A protein surface that sets exposed hydrocarbon beside charged groups poses a double problem: a binder must cover the greasy side chains without stripping water from charges it cannot pair. The site on this target, a DOT1 domain-containing protein from Flavobacteriaceae, was such a surface, largely helical and mixing leucines and aromatic rings with lysine and arginine.

Target sequence: MSIFSRVFNKVRQEGFIKLLQGGVTYLYDLYYDYKFGLDTYSWVSKDKLEVEDSINEHAVKYQATRALSLIRLFKKLKIPDDKVFIDIGSGKGRVLLIAAEFGIKEVRGIEFSPVLCEIAKKNISIYKEKTKSKTAFKIINFDAGEYVFLDDGYVYFMYNPFDEFILKKVLQHISESLVRNKRKILIIYAYPVNRKLIETLMPIQNTKSYKIWGGEMVVYEI

Starting minibinder, 63 residues: MTTAEILIKIFILAAAYSEAEINDDDEAAEKLKKKLEKQFDKLQKNGVSKELVEQSKKEVFGN

Computed backbone of the complex, before any changes:
């Protein structure tokens, strides 16, 4: 039997599994928003997202992180609850809310769109009312490429929020923070298009790749 | 029952199963797992290969 027949069968198998992944993650994302009365899934007008044209040209389009992929990852990682969790490109705040579900005491989001920041603040307010969460949430409306981190971050999460140009700047600021306060950290890079840049620039001690519900994520221990 | 109808039931049950796991609700998770196993058996009876059914179970139960 030819290699063409084997390739065709592999494509059909991958299509079926992708359908399963898409169906389950879509329904769970809708349920997640419904459960808490949130707006983390719906789109925001392109005109409103692109107000800052020069910076926005380096940003990847807004795409909500698949909740199930992240939740399963966090269950595997067992992130300490007394460490600071930072989402770089935090959008509507879904990742921060999931981190809060795992009991993390302080979470911070960096987001350059003031529209997305306001949506995230509303989502956080609703979430806190429903759950009585004690998590401290901070939404920082700022350009991640120019952001100087406080020296207490432990998890640095990114869902491919920008191109290599901005990513390099962010990694430099993280490195500078590690020089000021030497500590172990995790970088969690979801949809890891530019993983070579992290692997080249950062003093990685351990790397583990995950593919969960079709979501590719790499976890770097530094 | 069509394969599509079985898949939609699997989507709903798998989302519910994942929620039960998130909440550490072992009783609900076990009940939902049994329902999912029945739907996966139906998938295989409808002509979905054993290989695809097992891969699908890995996605739902133990990624």
């Amino acid at each position: 039997m030819s290699i063409f027949s084997r390739v065709f069968n592999k494509v059909r198998q991958e299509g079926f599994i992708k359908l399963l992944q898409g169906g389950v993650t879509y329904l769970y994302d809708l349920y997640y928003d419904y459960k808490f009365g949130l707006d983390t899934y719906s789109w925001v007008s392109k005109d409103k997202l692109e107000v800052e044209d020069s910076i926005n040209e380096h940003a990847v389009k807004y795409q909500a992180t698949r909740a199930l992929s992240l939740i399963r990852l966090f269950k595997k990682l067992k992130i300490p609850d007394d460490k600071v969790f930072i989402d770089i490109g935090s959008g509507k705040g879904r990742v921060l809310l999931i981190a809060a579900e795992f009991g993390i005491k302080e979470v911070r989001g960096i987001e350059f769109s003031p529209v997305l920041c306001e949506i995230a603040k509303k989502n956080i307010s609703i979430y806190k009312e429903k759950t009585k969460s004690k998590t401290a949430f901070k939404i920082i409306n700022f350009d991640a490429g120019e952001y100087v981190f406080l020296d207490d971050g432990y998890v640095y999460f990114m869902y491919n929020p920008f191109d290599e140009f901005i990513l390099k700047k962010v990694l430099q600021h993280i490195s500078e923070s590690l020089v000021r306060n030497k500590r172990k950290i995790l970088i969690i890079y979801a949809y890891p298009v530019n993983r070579k840049l992290i692997e080249t620039l950062m003093p990685i001690q351990n790397t583990k790749s995950y593919k969960i519900w079709g979501g590719e994520m790499v976890v770097y221990e530094i | 029952m069509t394969t599509a109808e079985i898949l939609i039931k699997i989507f709903i049950l798998a989302a519910a199963y994942s929620e039960a796991e998130i909440n550490d609700d072992d009783e609900a998770a076990e009940k939902l797992k049994k329902k999912l196993e029945k739907q996966f058996d139906k998938l295989q009876k409808n002509g979905v290969s054993k290989e695809l059914v097992e891969q699908s179970k890995k996605e739902v139960f133990g990624n």

All structures and binding effects described here were predicted by computation, and none was measured.

## Round 1: F11M and N63Q

Together, F11M and N63Q were expected to help, and the variant became the current lead. In the binder's first helix, methionine covered the same target residues as phenylalanine (L19, L20, G23 and V24), perhaps fitting them more easily with its flexible chain. The terminal Q63 made no consistent contact, and neither replacement could be credited alone.

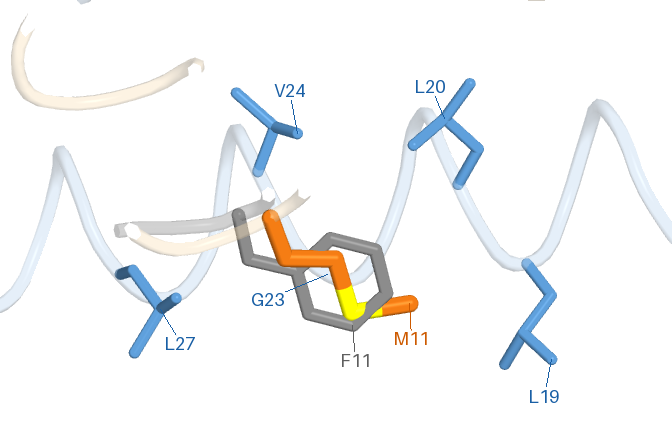
F11M, with the old side chain in gray, the new one in orange and target L19, L20, G23, V24 and L27 in blue. Dashes in these pictures mark polar contacts in a single prediction; the text counts only contacts that most of the models share.

## Round 2: K45A and Q55E

Predicted binding was essentially unchanged by K45A with Q55E, so the current lead stayed. Binder position 45, in the second helix, had no lasting target contact either way. In the third helix, glutamate lay against target I17 just as the similarly sized glutamine had.

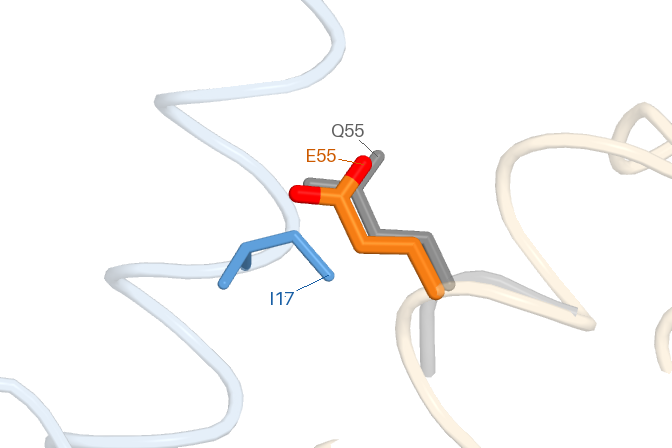
Q55E beside target I17.

## Round 3: E21D and V60E

The pair E21D and V60E was expected to hurt badly and was dropped. In the current lead, E21 had a backbone hydrogen bond with target K75, while V60 grazed target L20 and W213. The variant could not be placed reliably on the target. A charge near those nonpolar side chains was one possible cause.

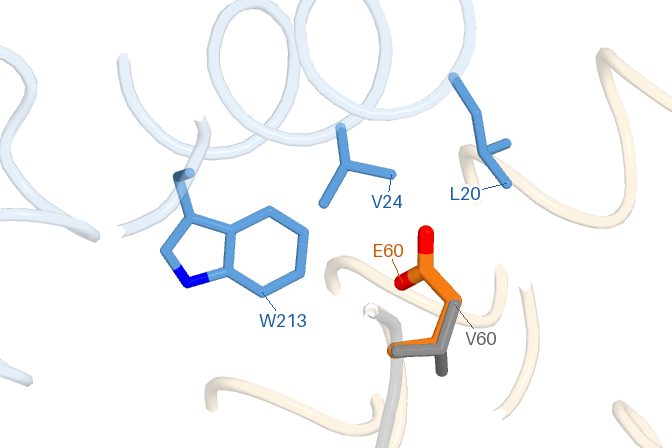
V60E with target L20, V24 and W213.

## Round 4: A15W and S56V

Introducing A15W and S56V was expected to hurt severely. Both small binder residues had only brushed the target, whereas W15 lay against target L27, Y28 and Y31, and V56 against F16 and L20. Binder E19 lost its packing on target Y28, hinting at crowding, but the contacts did not explain so large a setback.

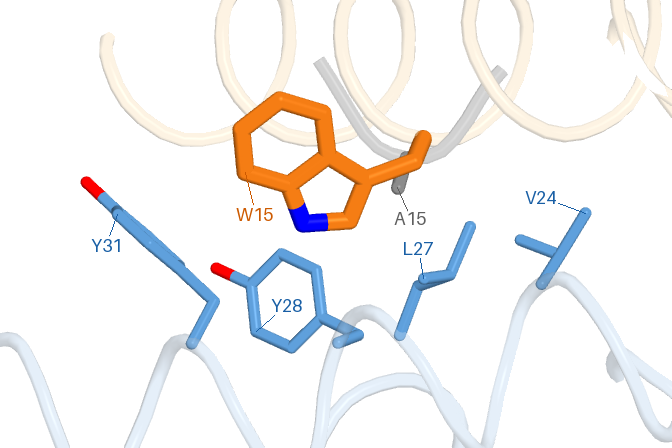
A15W beside target V24, L27, Y28 and Y31.

## Round 5: L52Y and E59P

L52Y and E59P, both in the third helix, were expected to hurt greatly, and no dependable complex emerged. Binder L52 had rested on target Q13, F16 and I17, and E59 had met I17 and hydrogen-bonded to Q21. Proline, lacking a backbone NH, may have disrupted the helix, or tyrosine may have been too bulky.

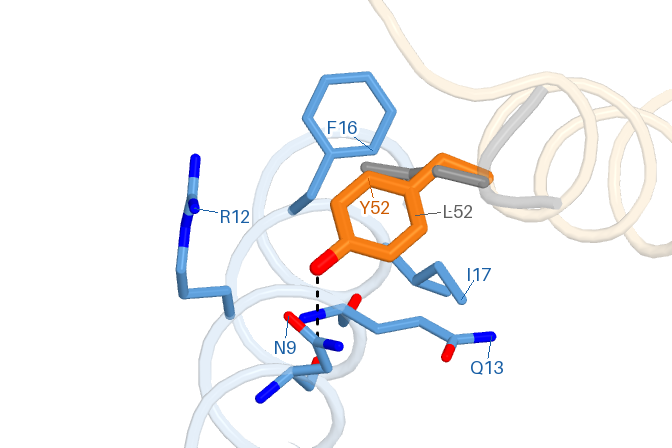
L52Y among target R12, Q13, F16 and I17.

## Round 6: A14W and S56Y

Combining A14W with S56Y was expected to hurt by a wide margin. Binder A14 had sat directly against target V24, and S56 had skimmed F16, I17 and L20. The variant's binding position was uncertain, possibly because the large rings left too little room for the helices to meet.

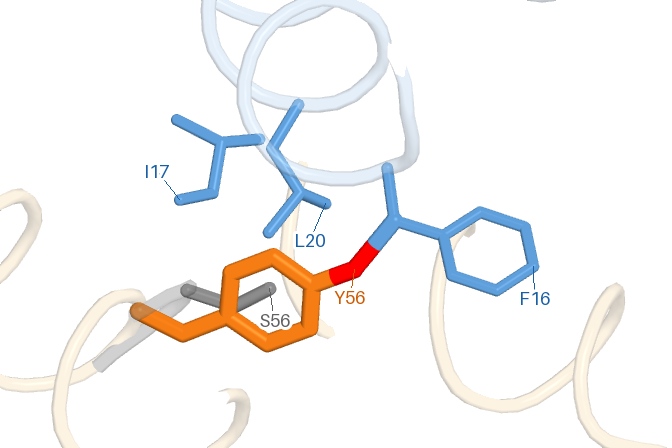
S56Y near target F16, I17 and L20.

## Round 7: L7G and E59R

The replacements L7G and E59R were expected to hurt sharply, leaving no trustworthy bound model. Glycine removed the side chain that had covered target F16 and L19, and it generally destabilizes helices. Arginine reversed the binder's charge beside target I17 and Q21. Either could have contributed.

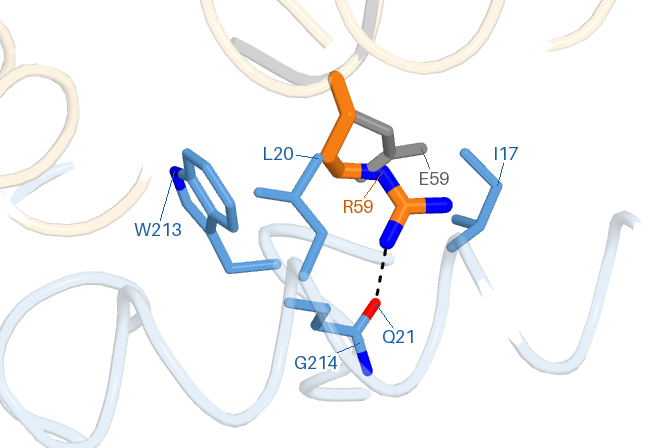
E59R with target I17, L20, Q21 and W213.

## Round 8: S18N and E21D

S18N with E21D, both in the first helix, was expected to help, and both entered the current lead. Binder N18 kept serine's contact with target L68, added packing on W213 and hydrogen-bonded to R72 and W213. Binder position 21 exchanged its backbone hydrogen bond with target K75 for a salt bridge to R72.

An amide and a carboxylate plausibly suited the arginine's hydrogen-bond donors. The result also cast suspicion on V60E in round 3, although E21D had different neighbors there.

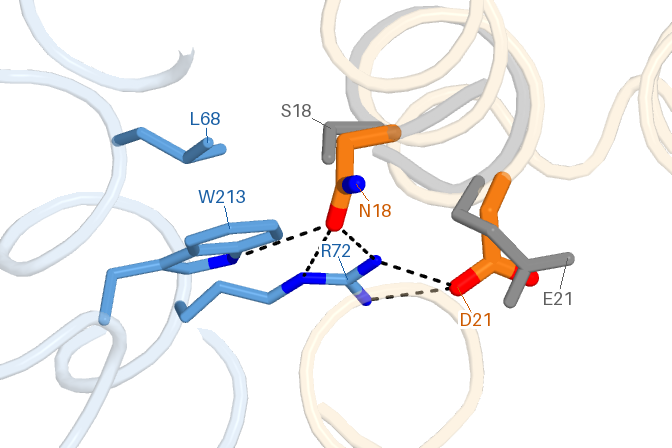
S18N and E21D beside target L68, R72 and W213.

## Round 9: D21E and N23Y

The reversal D21E, made alongside N23Y, was expected to hurt and was not kept. Binder E21 still paired with target R72, and Y23 gained hydrogen bonds to target K35 and E101. However, binder I22 and Q63 both stopped packing against R72, a loss that may have outweighed the new bonds.

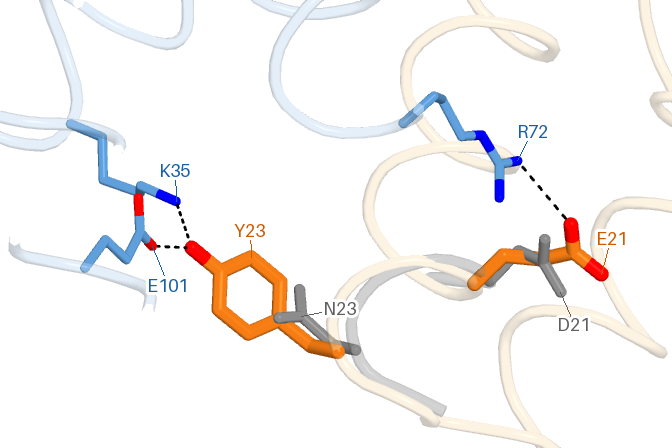
D21E and N23Y with target K35, R72 and E101.

## Round 10: L7F and E19D

As a pair, L7F and E19D were expected neither to help nor to hurt, and the current lead stood. Binder F7 added contact with target L20, while binder M11 lost target L19. The shorter D19 held its hydrogen bonds to target Y28 and Y31 but gave up the salt bridge to K35. Gains and losses may have canceled, or each may have mattered little.

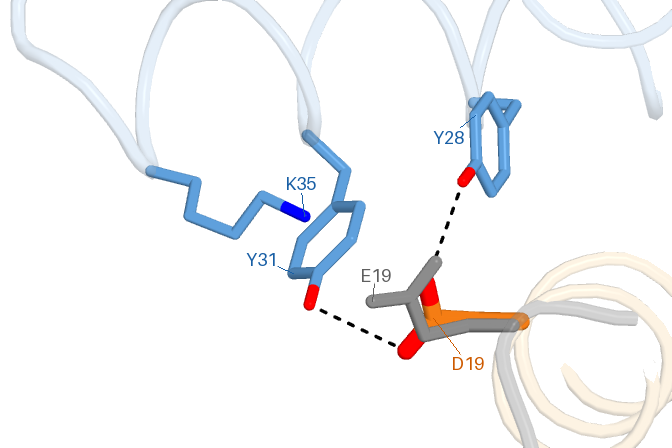
E19D beside target Y28, Y31 and K35.

## Round 11: M11S and Q63N

M11S, paired with the reversal Q63N, was expected to hurt. Serine only skirted the nonpolar target patch that methionine had covered, and binder N18 lost its hydrogen bond to target W213. Binder N63 still lay against target R72 and W213, as Q63 did in the current lead, so the small polar residue at 11 seemed the likelier cause.

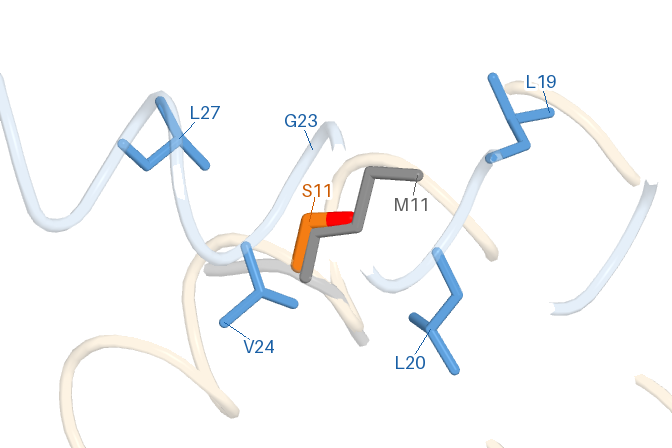
M11S facing target L19, L20, G23, V24 and L27.

## Round 12: L7E and L52M

Making L7E and L52M together was expected to hurt. Binder E7 retained target F16 but lost L19, and placing a carboxylate on this greasy surface probably carried a desolvation cost. Binder M52 kept target Q13 and F16 while trading I17 for R12, with an effect that could not be separated.

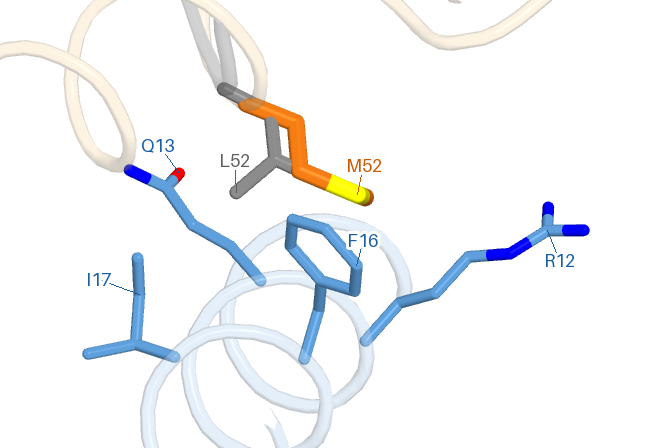
L52M among target R12, Q13, F16 and I17.

## Round 13: M11V and N18Y

M11V and N18Y were jointly expected to hurt a great deal. Valine reached target L27 but no longer covered L19 or L20. Tyrosine pressed against target L68, R72 and W213 without asparagine's hydrogen bonds, suggesting that bulk was a poor substitute for polar pairing there.

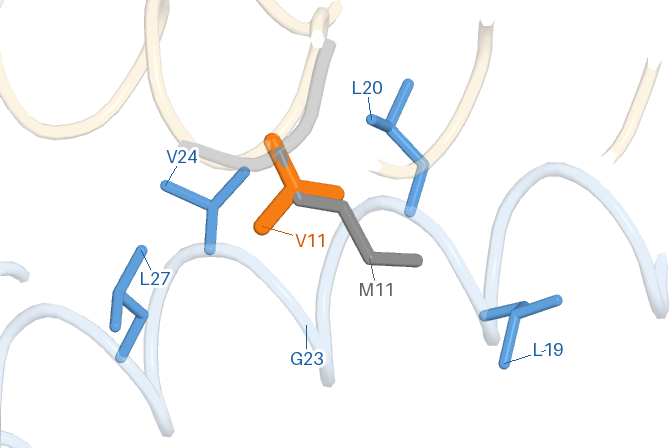
M11V with target L19, L20, G23, V24 and L27.

## Round 14: M11H and E19V

The combination of M11H and E19V was expected to hurt heavily, and the binder found no convincing placement. Histidine brought a polar ring to a position that had faced hydrocarbon. Valine could not supply glutamate's hydrogen bonds to target Y28 and Y31 or its salt bridge to K35. Both were plausible liabilities.

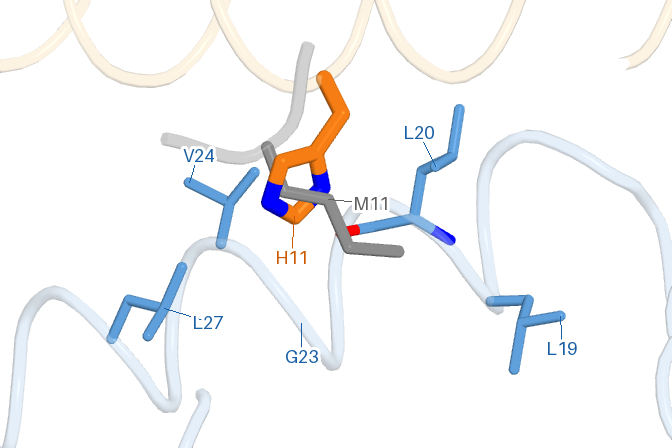
M11H near target L19, L20, G23, V24 and L27.

## Round 15: I22V and V48A

Little change was expected from I22V with V48A, and neither was carried forward. Binder V22 preserved the packing on target I71 and R72 and the backbone hydrogen bond with K75. In a binder loop, A48 lost only a glancing contact with target F16.

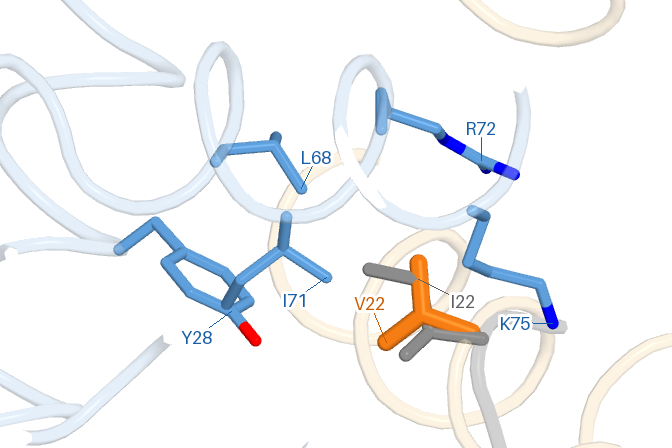
I22V beside target Y28, L68, I71, R72 and K75.

## What the predictions favored

The best design came from round 8 and carried F11M, S18N, E21D and N63Q. Its predicted binding was far better than that of the starting design, and its interface was modelled with confidence.

Final sequence: MTTAEILIKIMILAAAYNEADINDDDEAAEKLKKKLEKQFDKLQKNGVSKELVEQSKKEVFGQ

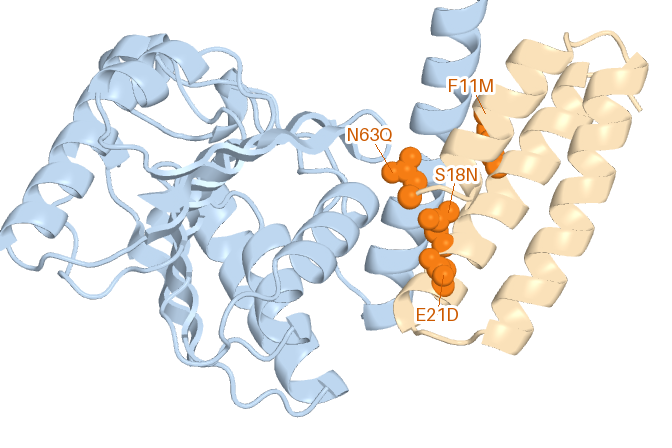
The whole final complex, with the target in pale blue, the binder in pale orange and the side chains changed by F11M, S18N, E21D and N63Q as orange spheres.

Along the target's nonpolar stretch from F16 to V24, the predictions favored hydrophobic binder side chains: leucine at 7 (phenylalanine was tolerated), methionine at 11, a small alanine at 14 and leucine at 52. Around target R72 and W213, they favored compact polar partners, binder N18 and D21, supported by Q63 and by isoleucine or valine at 22. An acid at binder position 19 engaged target Y28 and Y31, while binder D24 paired with target K75 and binder E59 with target Q21.

The predictions disfavored variants with glycine or glutamate at binder position 7, short or polar residues at 11, large rings at 14, 15, 18, 23, 52 or 56, valine at 19, proline or arginine at 59, or an acid at 60. Because every round combined replacements, these preferences remained inferences. Overall, the models favored matching each patch in size and polarity over simply adding contact.